Q: The target is a bacterial type II toxin-antitoxin system toxin of the RelE/ParE family: MRVELSAYVEPDLDEIAAYIAADHPARAVSFIDEIAERFKRIGENPRLYQVRPDIRPDMRLAVHGKYLIMFWILVDSVSIERVVHGSRNLVDLAYPEGHTGNA

The starting nanobody, numbered sequentially along its chain, is: EVQLQASGGGLVQPGGSLRLSCAASGITFSIFLMSWYRQAPGKQREVVATIFSGGTTLYQDSVEGRFTISRDMAKNTVYLQMNSLKPEDTAVYFCNARLSGSLSDKYWGQGTQVTVSS

Backbone model:
């Protein structure tokens, strides 16, 4: 399936890359390469990832090292919503407009 | 079609300076990051410097303090200012970009030769 990125993903990745680069500049670049490949893998078989309705209805997670990729499946594409450290509050990140639950 | 045009290579004496340019054209989305890579004869291509759209810059240890990556956002052009050049900097230099939107779109420019020779 085609992979689409939300407006939050690239700021998320910039922040992570800056954090990694403080100690390991080359690793920050290879991390971006790995994440891009992981997005491709998600698009190939998105239903292999468990739904996490405790975070948001139809939301799915993929694990990449210490980070989580939050996404859902659309009609003919996969929408990557966030890339975040696994210690973050995932519900807050799943509802950037504020937490009101899914209508 | 996205095209990357790299330029500014040449022959220079040790201790000299060169400035490489990489101009992107045909862009329908913004650029997330741009990098300079280099490949010396018989070696693998390696990343030298990267600049992200948020302004973060990264350098390989061997060039930090001597090379400076910068960006003209209005022109979608990235520069690599190379100072205090050494014979080991001799390589073909390539620019690379990842566009906003999907990150799977990775584009390479043509190489430009840099030769540092006494």
């Amino acid at each position: 399936m085609r992979v689409e990125l939300s407006a939050y993903v690239e700021p998320d990745l910039d922040e992570i890359a800056a954090y990694i680069a403080a100690d390991h500049p080359a690793r920050a670049v290879s991390f971006i390469d790995e994440i891009a490949e992981r997005f491709k893998r998600i698009g190939e078989n998105p239903r292999l990832y468990q739904v996490r309705p405790d975070i948001r209805p139809d939301m799915r997670l993929a694990v990449h090292g210490k980070y989580l990729i939050m996404f859902w499946i659309l009609v003919d594409s996969v929408s990557i919503e966030r890339v975040v450290h696994g210690s973050r509050n995932l519900v807050d990140l799943a509802y950037p407009e504020g937490h009101t639950g899914n209508a | 079609e996205v095209q990357l045009q790299a330029s500014g290579g040449g022959l220079v004496q040790p201790g000299g300076s060169l400035r490489l340019s990489c101009a992107a054209s045909g862009i329908t989305f913004s650029i997330f990051l741009m990098s300079w890579y280099r490949q010396a004869p018989g070696k693998q291509r390696e990343v030298v410097a990267t600049i992200f759209s948020g302004g973060t810059t990264l350098y390989q240890d061997s060039v930090e303090g001597r090379f400076t990556i910068s960006r003209d956002m209005a022109k979608n052009t990235v520069y690599l200012q190379m100072n205090s050049l050494k014979p080991e900097d001799t390589a073909v230099y390539f620019c690379n970009a990842r566009l906003s939107g999907s990150l799977s779109d990775k584009y390479w420019g043509q190489g430009t030769q840099v030769t540092v020779s006494s």

A: Every structure and every change in binding discussed here is a computed prediction, with nothing measured.

Q: What does F32L do in the nanobody's CDR1?

A: The modelled interaction gets weaker. Binder Phe32 rests against target Glu10 and Leu13, while leucine keeps only Glu10. Elsewhere, a hydrogen bond to Glu10 passes from binder Ser100 to Ser53, and binder Leu103 gains target Phe39. The smaller side chain probably covers this patch less well, and Phe32 stays.

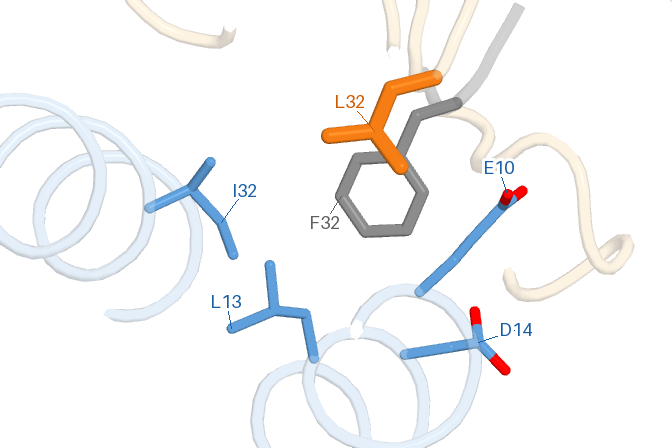
F32L beside target Glu10, Leu13, Asp14 and Ile32, with the old side chain gray, the new one orange and target residues blue. Only one of the repeated predictions is pictured each time, with dashes for its possible hydrogen bonds; the text goes by what most predictions agree on, which may be fewer bonds.

Q: And R98N, in CDR3?

A: It is expected to hurt. Binder Arg98 forms a salt bridge with target Asp33, whereas asparagine, shorter and uncharged, makes no lasting contact with the target. That loss is the likely cause, and the mutation is dropped.

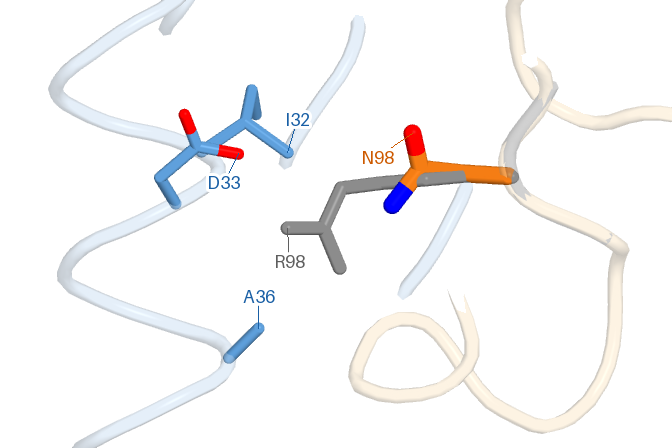
R98N with target Ile32, Asp33 and Ala36.

Q: How does L58I fare in CDR2?

A: It ranks higher. Binder Leu58 lies against target Ala21, and isoleucine keeps that contact while adding Pro25. Both are hydrophobic and equal in size, so branching nearer the backbone seems to fit this nonpolar surface better. L58I enters the parent sequence, the best design so far and the basis of the next comparison.

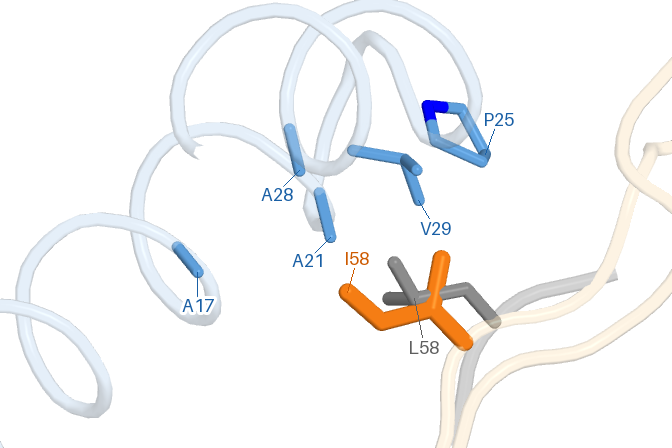
L58I with target Ala17, Ala21, Pro25, Ala28 and Val29.

Q: What about G54Y in the same loop?

A: The ranking is essentially unchanged. Binder Gly54 hydrogen-bonds through its backbone to target Asp14. Tyrosine preserves that bond and also leans on target Glu10, Pro11 and Asp14. A ring may gain little from such a charged surface, and the parent sequence keeps glycine.

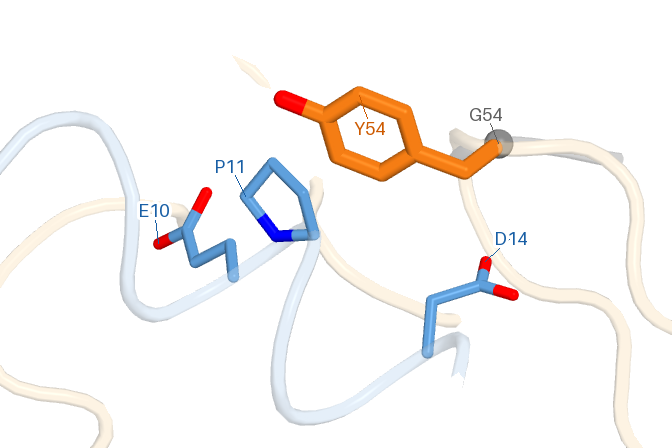
G54Y near target Glu10, Pro11 and Asp14.

Q: What happens with F32W+G55T, spanning CDR1 and CDR2?

A: The pair weakens the modelled interaction and is discarded. Binder Trp32 retains phenylalanine's contacts in this parent sequence, target Glu10, Leu13 and Ile32, and adds a hydrogen bond to Asp14. Binder Thr55 loses glycine's faint contact with Asp14. Elsewhere, binder Thr56 loses its hydrogen bond to Asp14, binder Leu33 leaves target Ile32, and binder Leu103 trades target Leu5 for Phe39. Added bulk may displace the neighbours, but either mutation could be responsible.

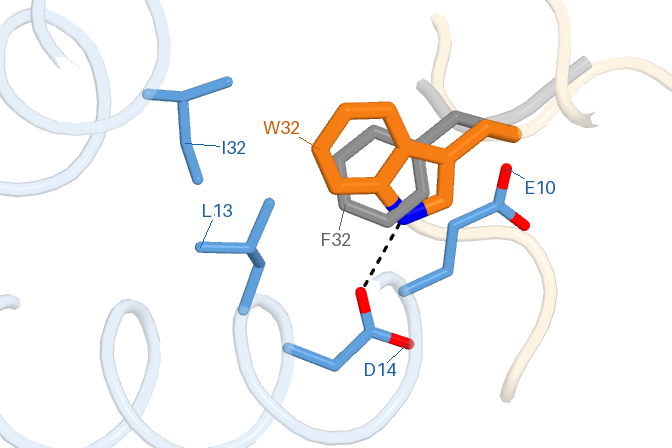
F32W with target Glu10, Leu13, Asp14 and Ile32.

Q: How about R98Y+S102A in CDR3?

A: This is expected to help. Binder Tyr98 replaces arginine's salt bridge to target Asp33 with a hydrogen bond and settles against target Ile32 and Ala36. Binder Ser102 sits against target Val3, whereas alanine only grazes Leu5 and Glu10. Binder Leu103 also picks up target Phe39. Tyrosine plausibly suits a helix where nonpolar residues adjoin an acid, though the trial does not separate the mutations. Both are carried forward.

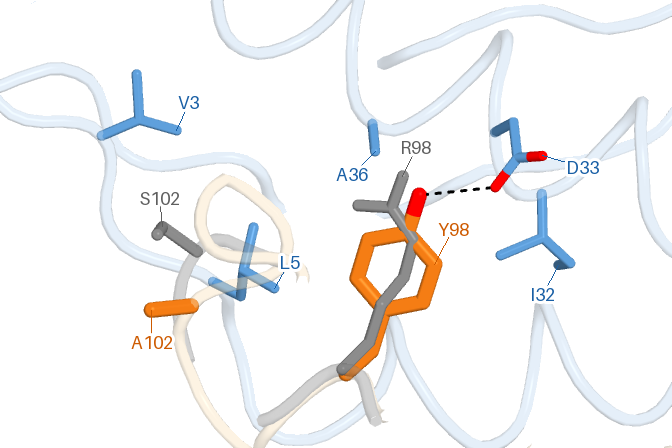
R98Y+S102A with target Val3, Leu5, Ile32, Asp33 and Ala36.

Q: What does F29G do in CDR1?

A: It leaves the modelled interaction about the same. Neither phenylalanine nor glycine at binder position 29 stays in contact with the target, and the parent sequence is unchanged.

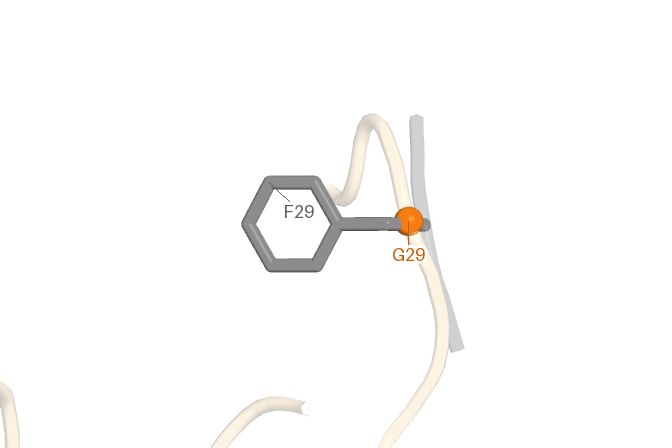
F29G, with no target residue close enough to be drawn.

Q: And F52R+S100K, in CDR2 and CDR3?

A: That design ranks far lower and is set aside. Binder Phe52 covers target Asp14, Ala17 and Ile32. Arginine forms a salt bridge with Asp14 and contacts Ala17 and Ala18, but gives up Ile32. Binder Lys100 lies against target Glu10 without serine's hydrogen bond, and binder Thr56 loses its hold on target Asp14 and Ala18. The new charge pairing apparently cannot repay the lost packing and hydrogen bonds.

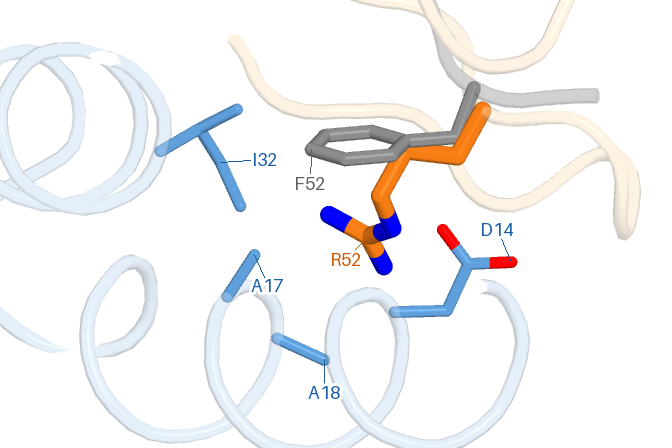
F52R among target Asp14, Ala17, Ala18 and Ile32.

Q: What comes of A102N in CDR3?

A: It is expected to make little difference. Binder Ala102 brushes target Leu5 and Glu10, and asparagine brushes only Leu5. Neither appears to contribute much directly, and alanine remains.

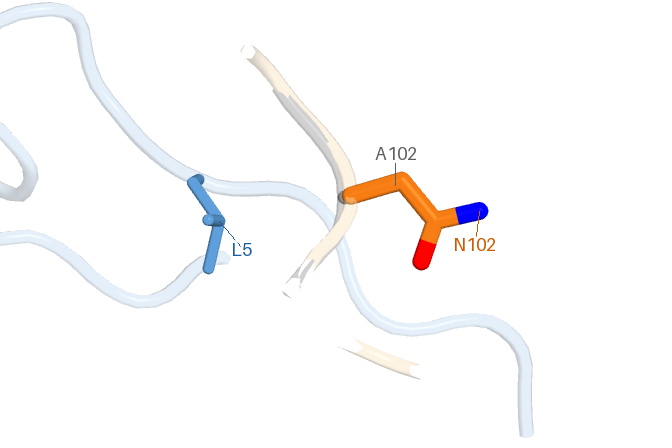
A102N beside target Leu5.

Q: How does Y98I compare?

A: The modelled interaction gets weaker. Binder Tyr98 lies on target Ile32 and Ala36 and hydrogen-bonds to Asp33, while isoleucine only skims Ile32 and Asp33. Together with R98N, this suggests that the position needs both reach and a polar tip. Tyrosine is retained.

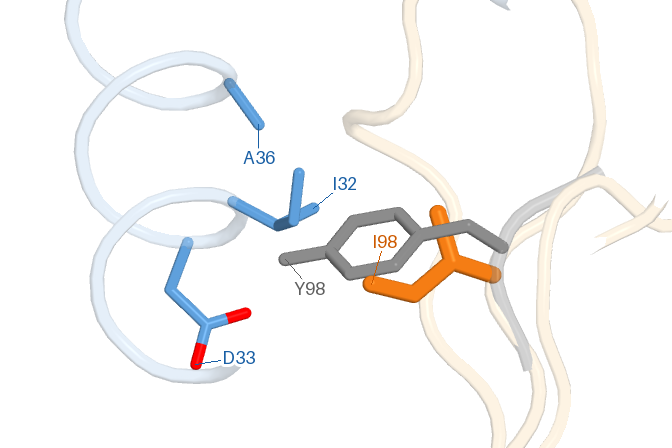
Y98I with target Ile32, Asp33 and Ala36.

Q: What about S104G+K106R, further along CDR3?

A: The modelled interaction gets stronger, and both join the parent sequence. Binder Ser104 has no persistent contact, while glycine comes just within reach of target Ala36 and Lys40. Binder Arg106 keeps lysine's salt bridge to target Asp33. Between them, the unchanged binder Asp105 gains a salt bridge to target Lys40. Glycine's flexibility or arginine's geometry may let the loop settle there, but neither is tried alone.

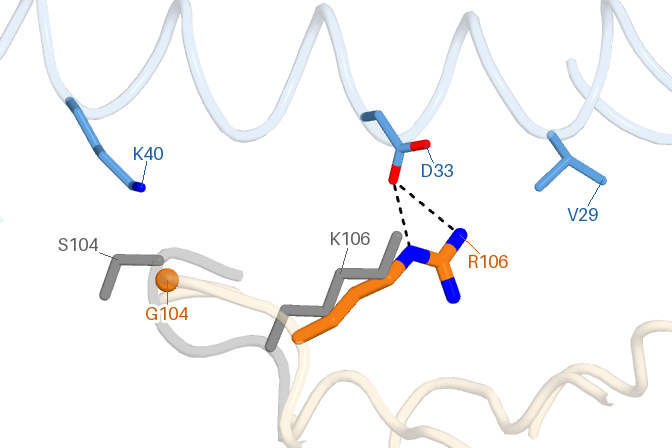
S104G+K106R with target Val29, Asp33 and Lys40.

Q: What is the result of T50W+S53R in CDR2?

A: It is expected to hurt badly, so neither is kept. Binder Thr50 has only slight contact with target Val29, while tryptophan presses against Val29 and Ile32. Binder position 53 just grazes target Glu10 as either serine or arginine. These contacts do not explain the large drop.

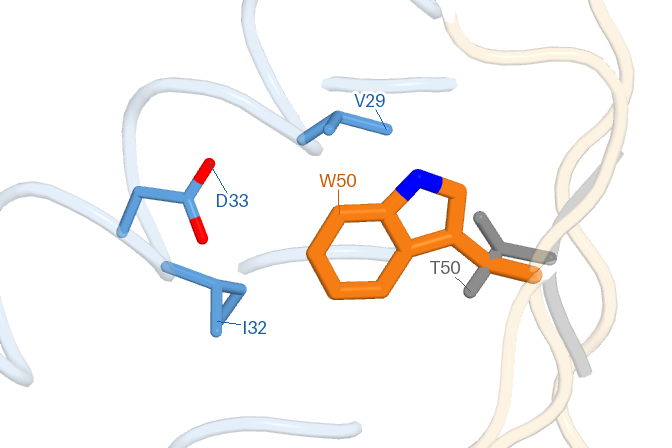
T50W near target Val29, Ile32 and Asp33.

Q: And I58L+R106V, in CDR2 and CDR3?

A: It ranks far lower and is rejected. In the parent sequence, binder Ile58 contacts target Ala17, Ala21 and Pro25, and binder Arg106 pairs with target Asp33. The variant cannot be placed reliably on the target, so its contacts are unknown. Leucine already ranks below isoleucine at 58, and valine cannot form a salt bridge, so both may contribute.

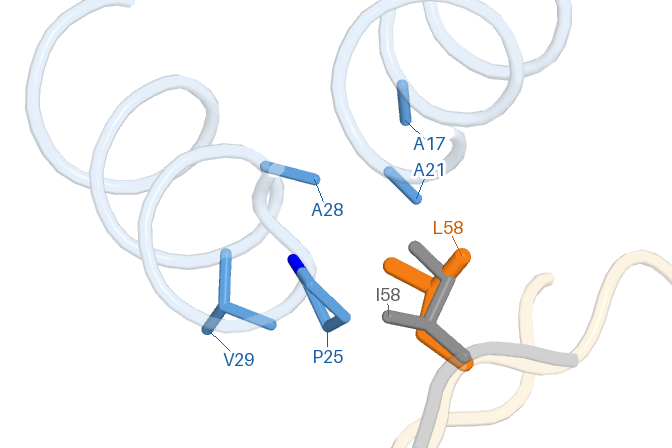
I58L with target Ala17, Ala21, Pro25, Ala28 and Val29.

Q: How does S100R+G101N fare in CDR3?

A: The modelled interaction becomes much weaker. Binder Ser100 and the backbone of Gly101 both hydrogen-bond to target Glu10. Arginine offers it a salt bridge instead, while asparagine loses the backbone bond and only brushes target Val3 and Leu5. Binder Ser53 gains a hydrogen bond to Glu10, but binder Leu103 loses target Ala36. Small residues probably let the loop fit closely around the glutamate, and the parent sequence keeps them.

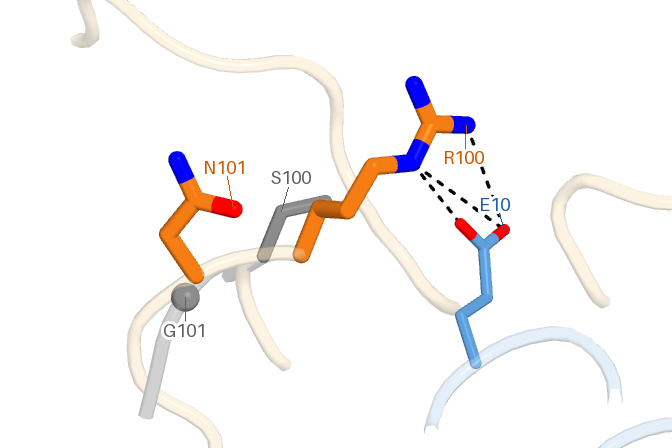
S100R+G101N beside target Glu10.

Q: What happens with F32K+A102L, in CDR1 and CDR3?

A: The design ranks much lower and is not adopted. Binder Phe32 rests on target Glu10 and Leu13, whereas lysine hardly reaches Glu10. Binder Ala102 has faint contacts with target Val3, Leu5 and Phe39, and leucine's are also faint, spread over Leu5, Leu13, Ile32, Ala36 and Phe39. Binder Ser100 and Gly101 lose their hydrogen bonds to Glu10, and binder Tyr98 leaves target Ile32. Either the lost ring or the bulkier loop could be shifting the fit.

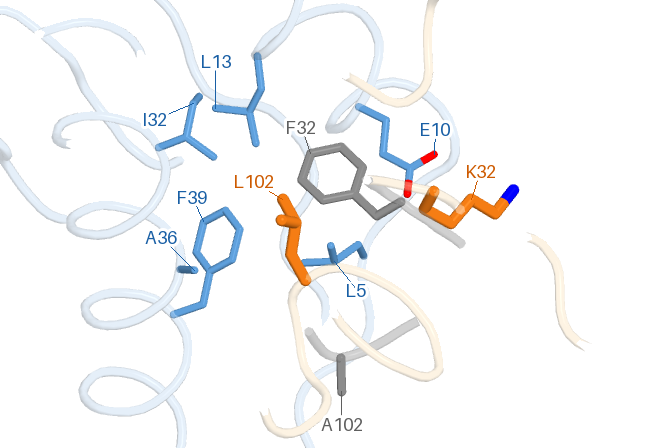
F32K+A102L, with the old binder laid onto the new pose, near target Leu5, Glu10, Leu13, Ile32, Ala36 and Phe39.

Q: What about F52K+I58W in CDR2?

A: It is expected to hurt greatly, and both are dropped. Binder Phe52 and Ile58 together cover target Asp14, Ala17, Ala21, Pro25 and Ile32, a mostly nonpolar surface. The variant has no dependable predicted arrangement from which to read new contacts. A charge at 52 and a much larger ring at 58 may each suit that surface poorly.

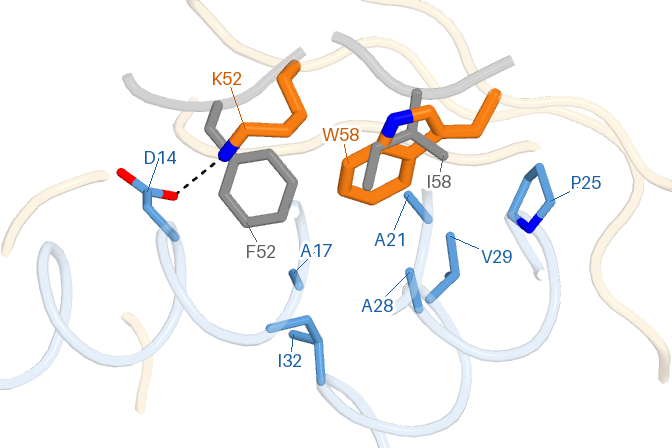
F52K+I58W with target residues including Asp14, Ala17, Ala21, Pro25 and Ile32.

Q: What does F29G do in the current parent sequence?

A: Here it ranks higher and is carried forward. Binder position 29 still does not engage the target as either residue, but binder Ala102 now sits against target Val3. The parent sequence has acquired S104G+K106R since the earlier, neutral trial, so an indirect effect that depends on the background is possible. The contacts do not establish the cause.

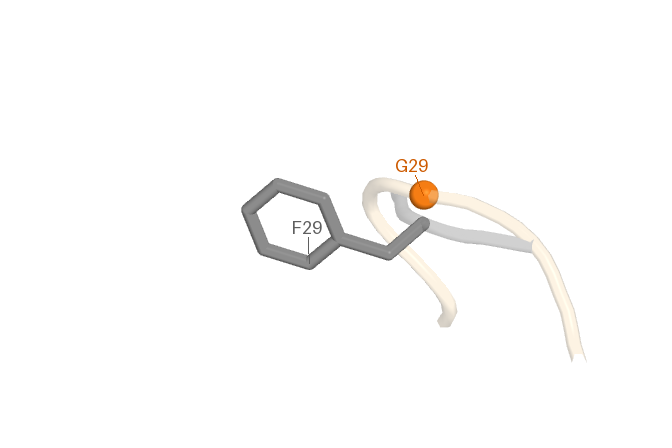
F29G, with no target residue near enough to appear.

Q: And F32R+D105Q, in CDR1 and CDR3?

A: The modelled interaction gets far weaker, so the parent sequence stands. Binder Phe32 contacts target Glu10 and Leu13, and binder Asp105 pairs with target Lys40. The variant's placement is too uncertain to give contacts. It removes both an aromatic ring and the charge behind a salt bridge, and either loss could matter.

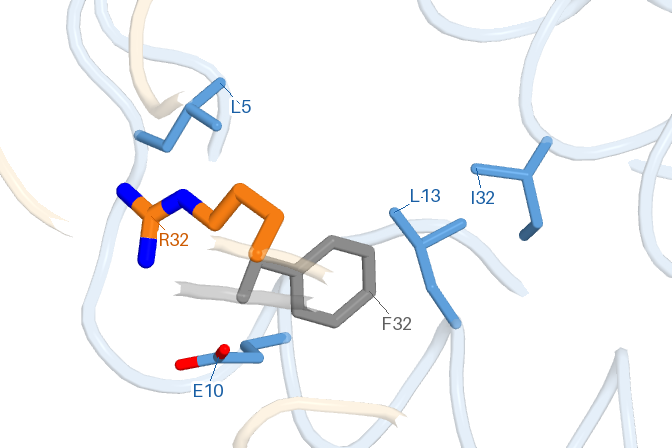
F32R with target Leu5, Glu10, Leu13 and Ile32.

Q: How does T50S+I58H do in CDR2?

A: It ranks far lower and is left out. Binder position 50 skims target Val29 as either threonine or serine. Binder Ile58 spans target Ala17, Ala21 and Pro25, but histidine keeps only Ala21. Binder Phe32 and Leu33 gain target Ile32, while binder Phe52 loses target Asp14 and binder Ala102 loses target Val3. A polar ring seems a poor substitute for isoleucine here, although T50S may share the cost.

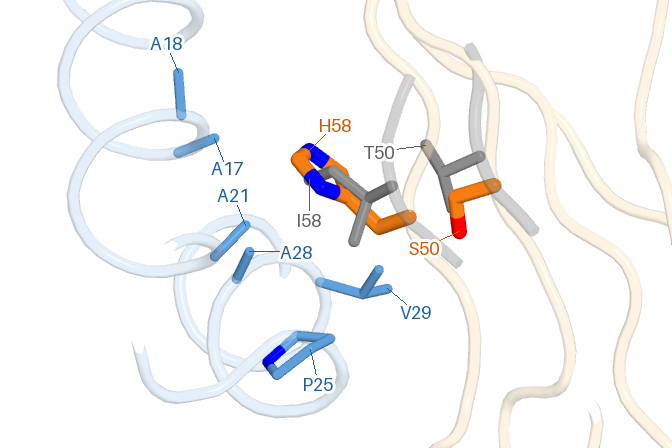
T50S+I58H with target Ala17, Ala18, Ala21, Pro25, Ala28 and Val29.

Q: Which design is best overall?

A: The one carrying F29G+L58I+R98Y+S102A+S104G+K106R. It ranks far higher than the start, and its interface is predicted with confidence. Its sequence is: EVQLQASGGGLVQPGGSLRLSCAASGITGSIFLMSWYRQAPGKQREVVATIFSGGTTIYQDSVEGRFTISRDMAKNTVYLQMNSLKPEDTAVYFCNAYLSGALGDRYWGQGTQVTVSS

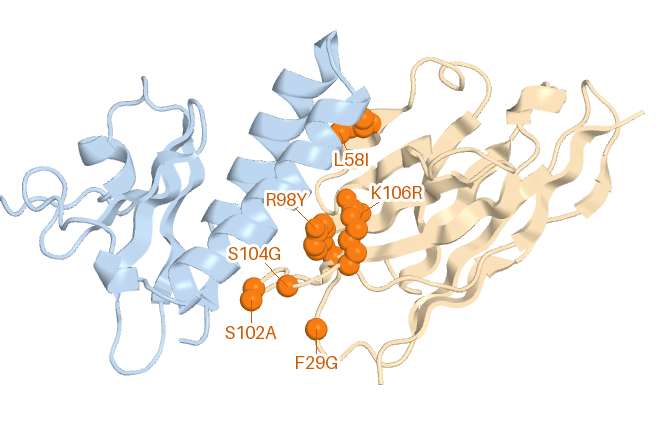
The whole final complex, with the target pale blue, the binder pale orange and the side chains that differ from the start as orange spheres.

Q: What does this target want from a binder?

A: The predictions favor hydrophobic side chains of the right shape over its nonpolar patches. Binder Phe32 covers target Leu13 beside Glu10, binder Phe52 covers target Ala17 and Ile32, and binder Ile58 spans target Ala17, Ala21 and Pro25. At binder position 98, they favor a long side chain with a polar tip, with tyrosine serving target Ile32, Ala36 and Asp33 at once. Binder Leu103 meets target Leu5, Ala36 and Phe39, and framework Val47 meets target Ala26 and Val29, though no trial varies either.

They also favor well-placed partners for the target's charges: small binder Ser100 and Gly101 for Glu10, binder Thr56 for Asp14, basic binder Arg106 for Asp33, and acidic binder Asp105 for Lys40. Glycines at binder positions 29 and 104 may help indirectly.

The changes to avoid are shorter side chains at binder positions 32 and 98, large or polar rings at 58, and removal of the charges at 105 and 106. Nearby target acids are also a poor reason to add positive charge, since every variant with lysine or arginine at binder position 32, 52, 53 or 100 ranks far lower, even when a new salt bridge forms. Most of these warnings come from paired mutations, so they are firmer for the combinations than for any single residue.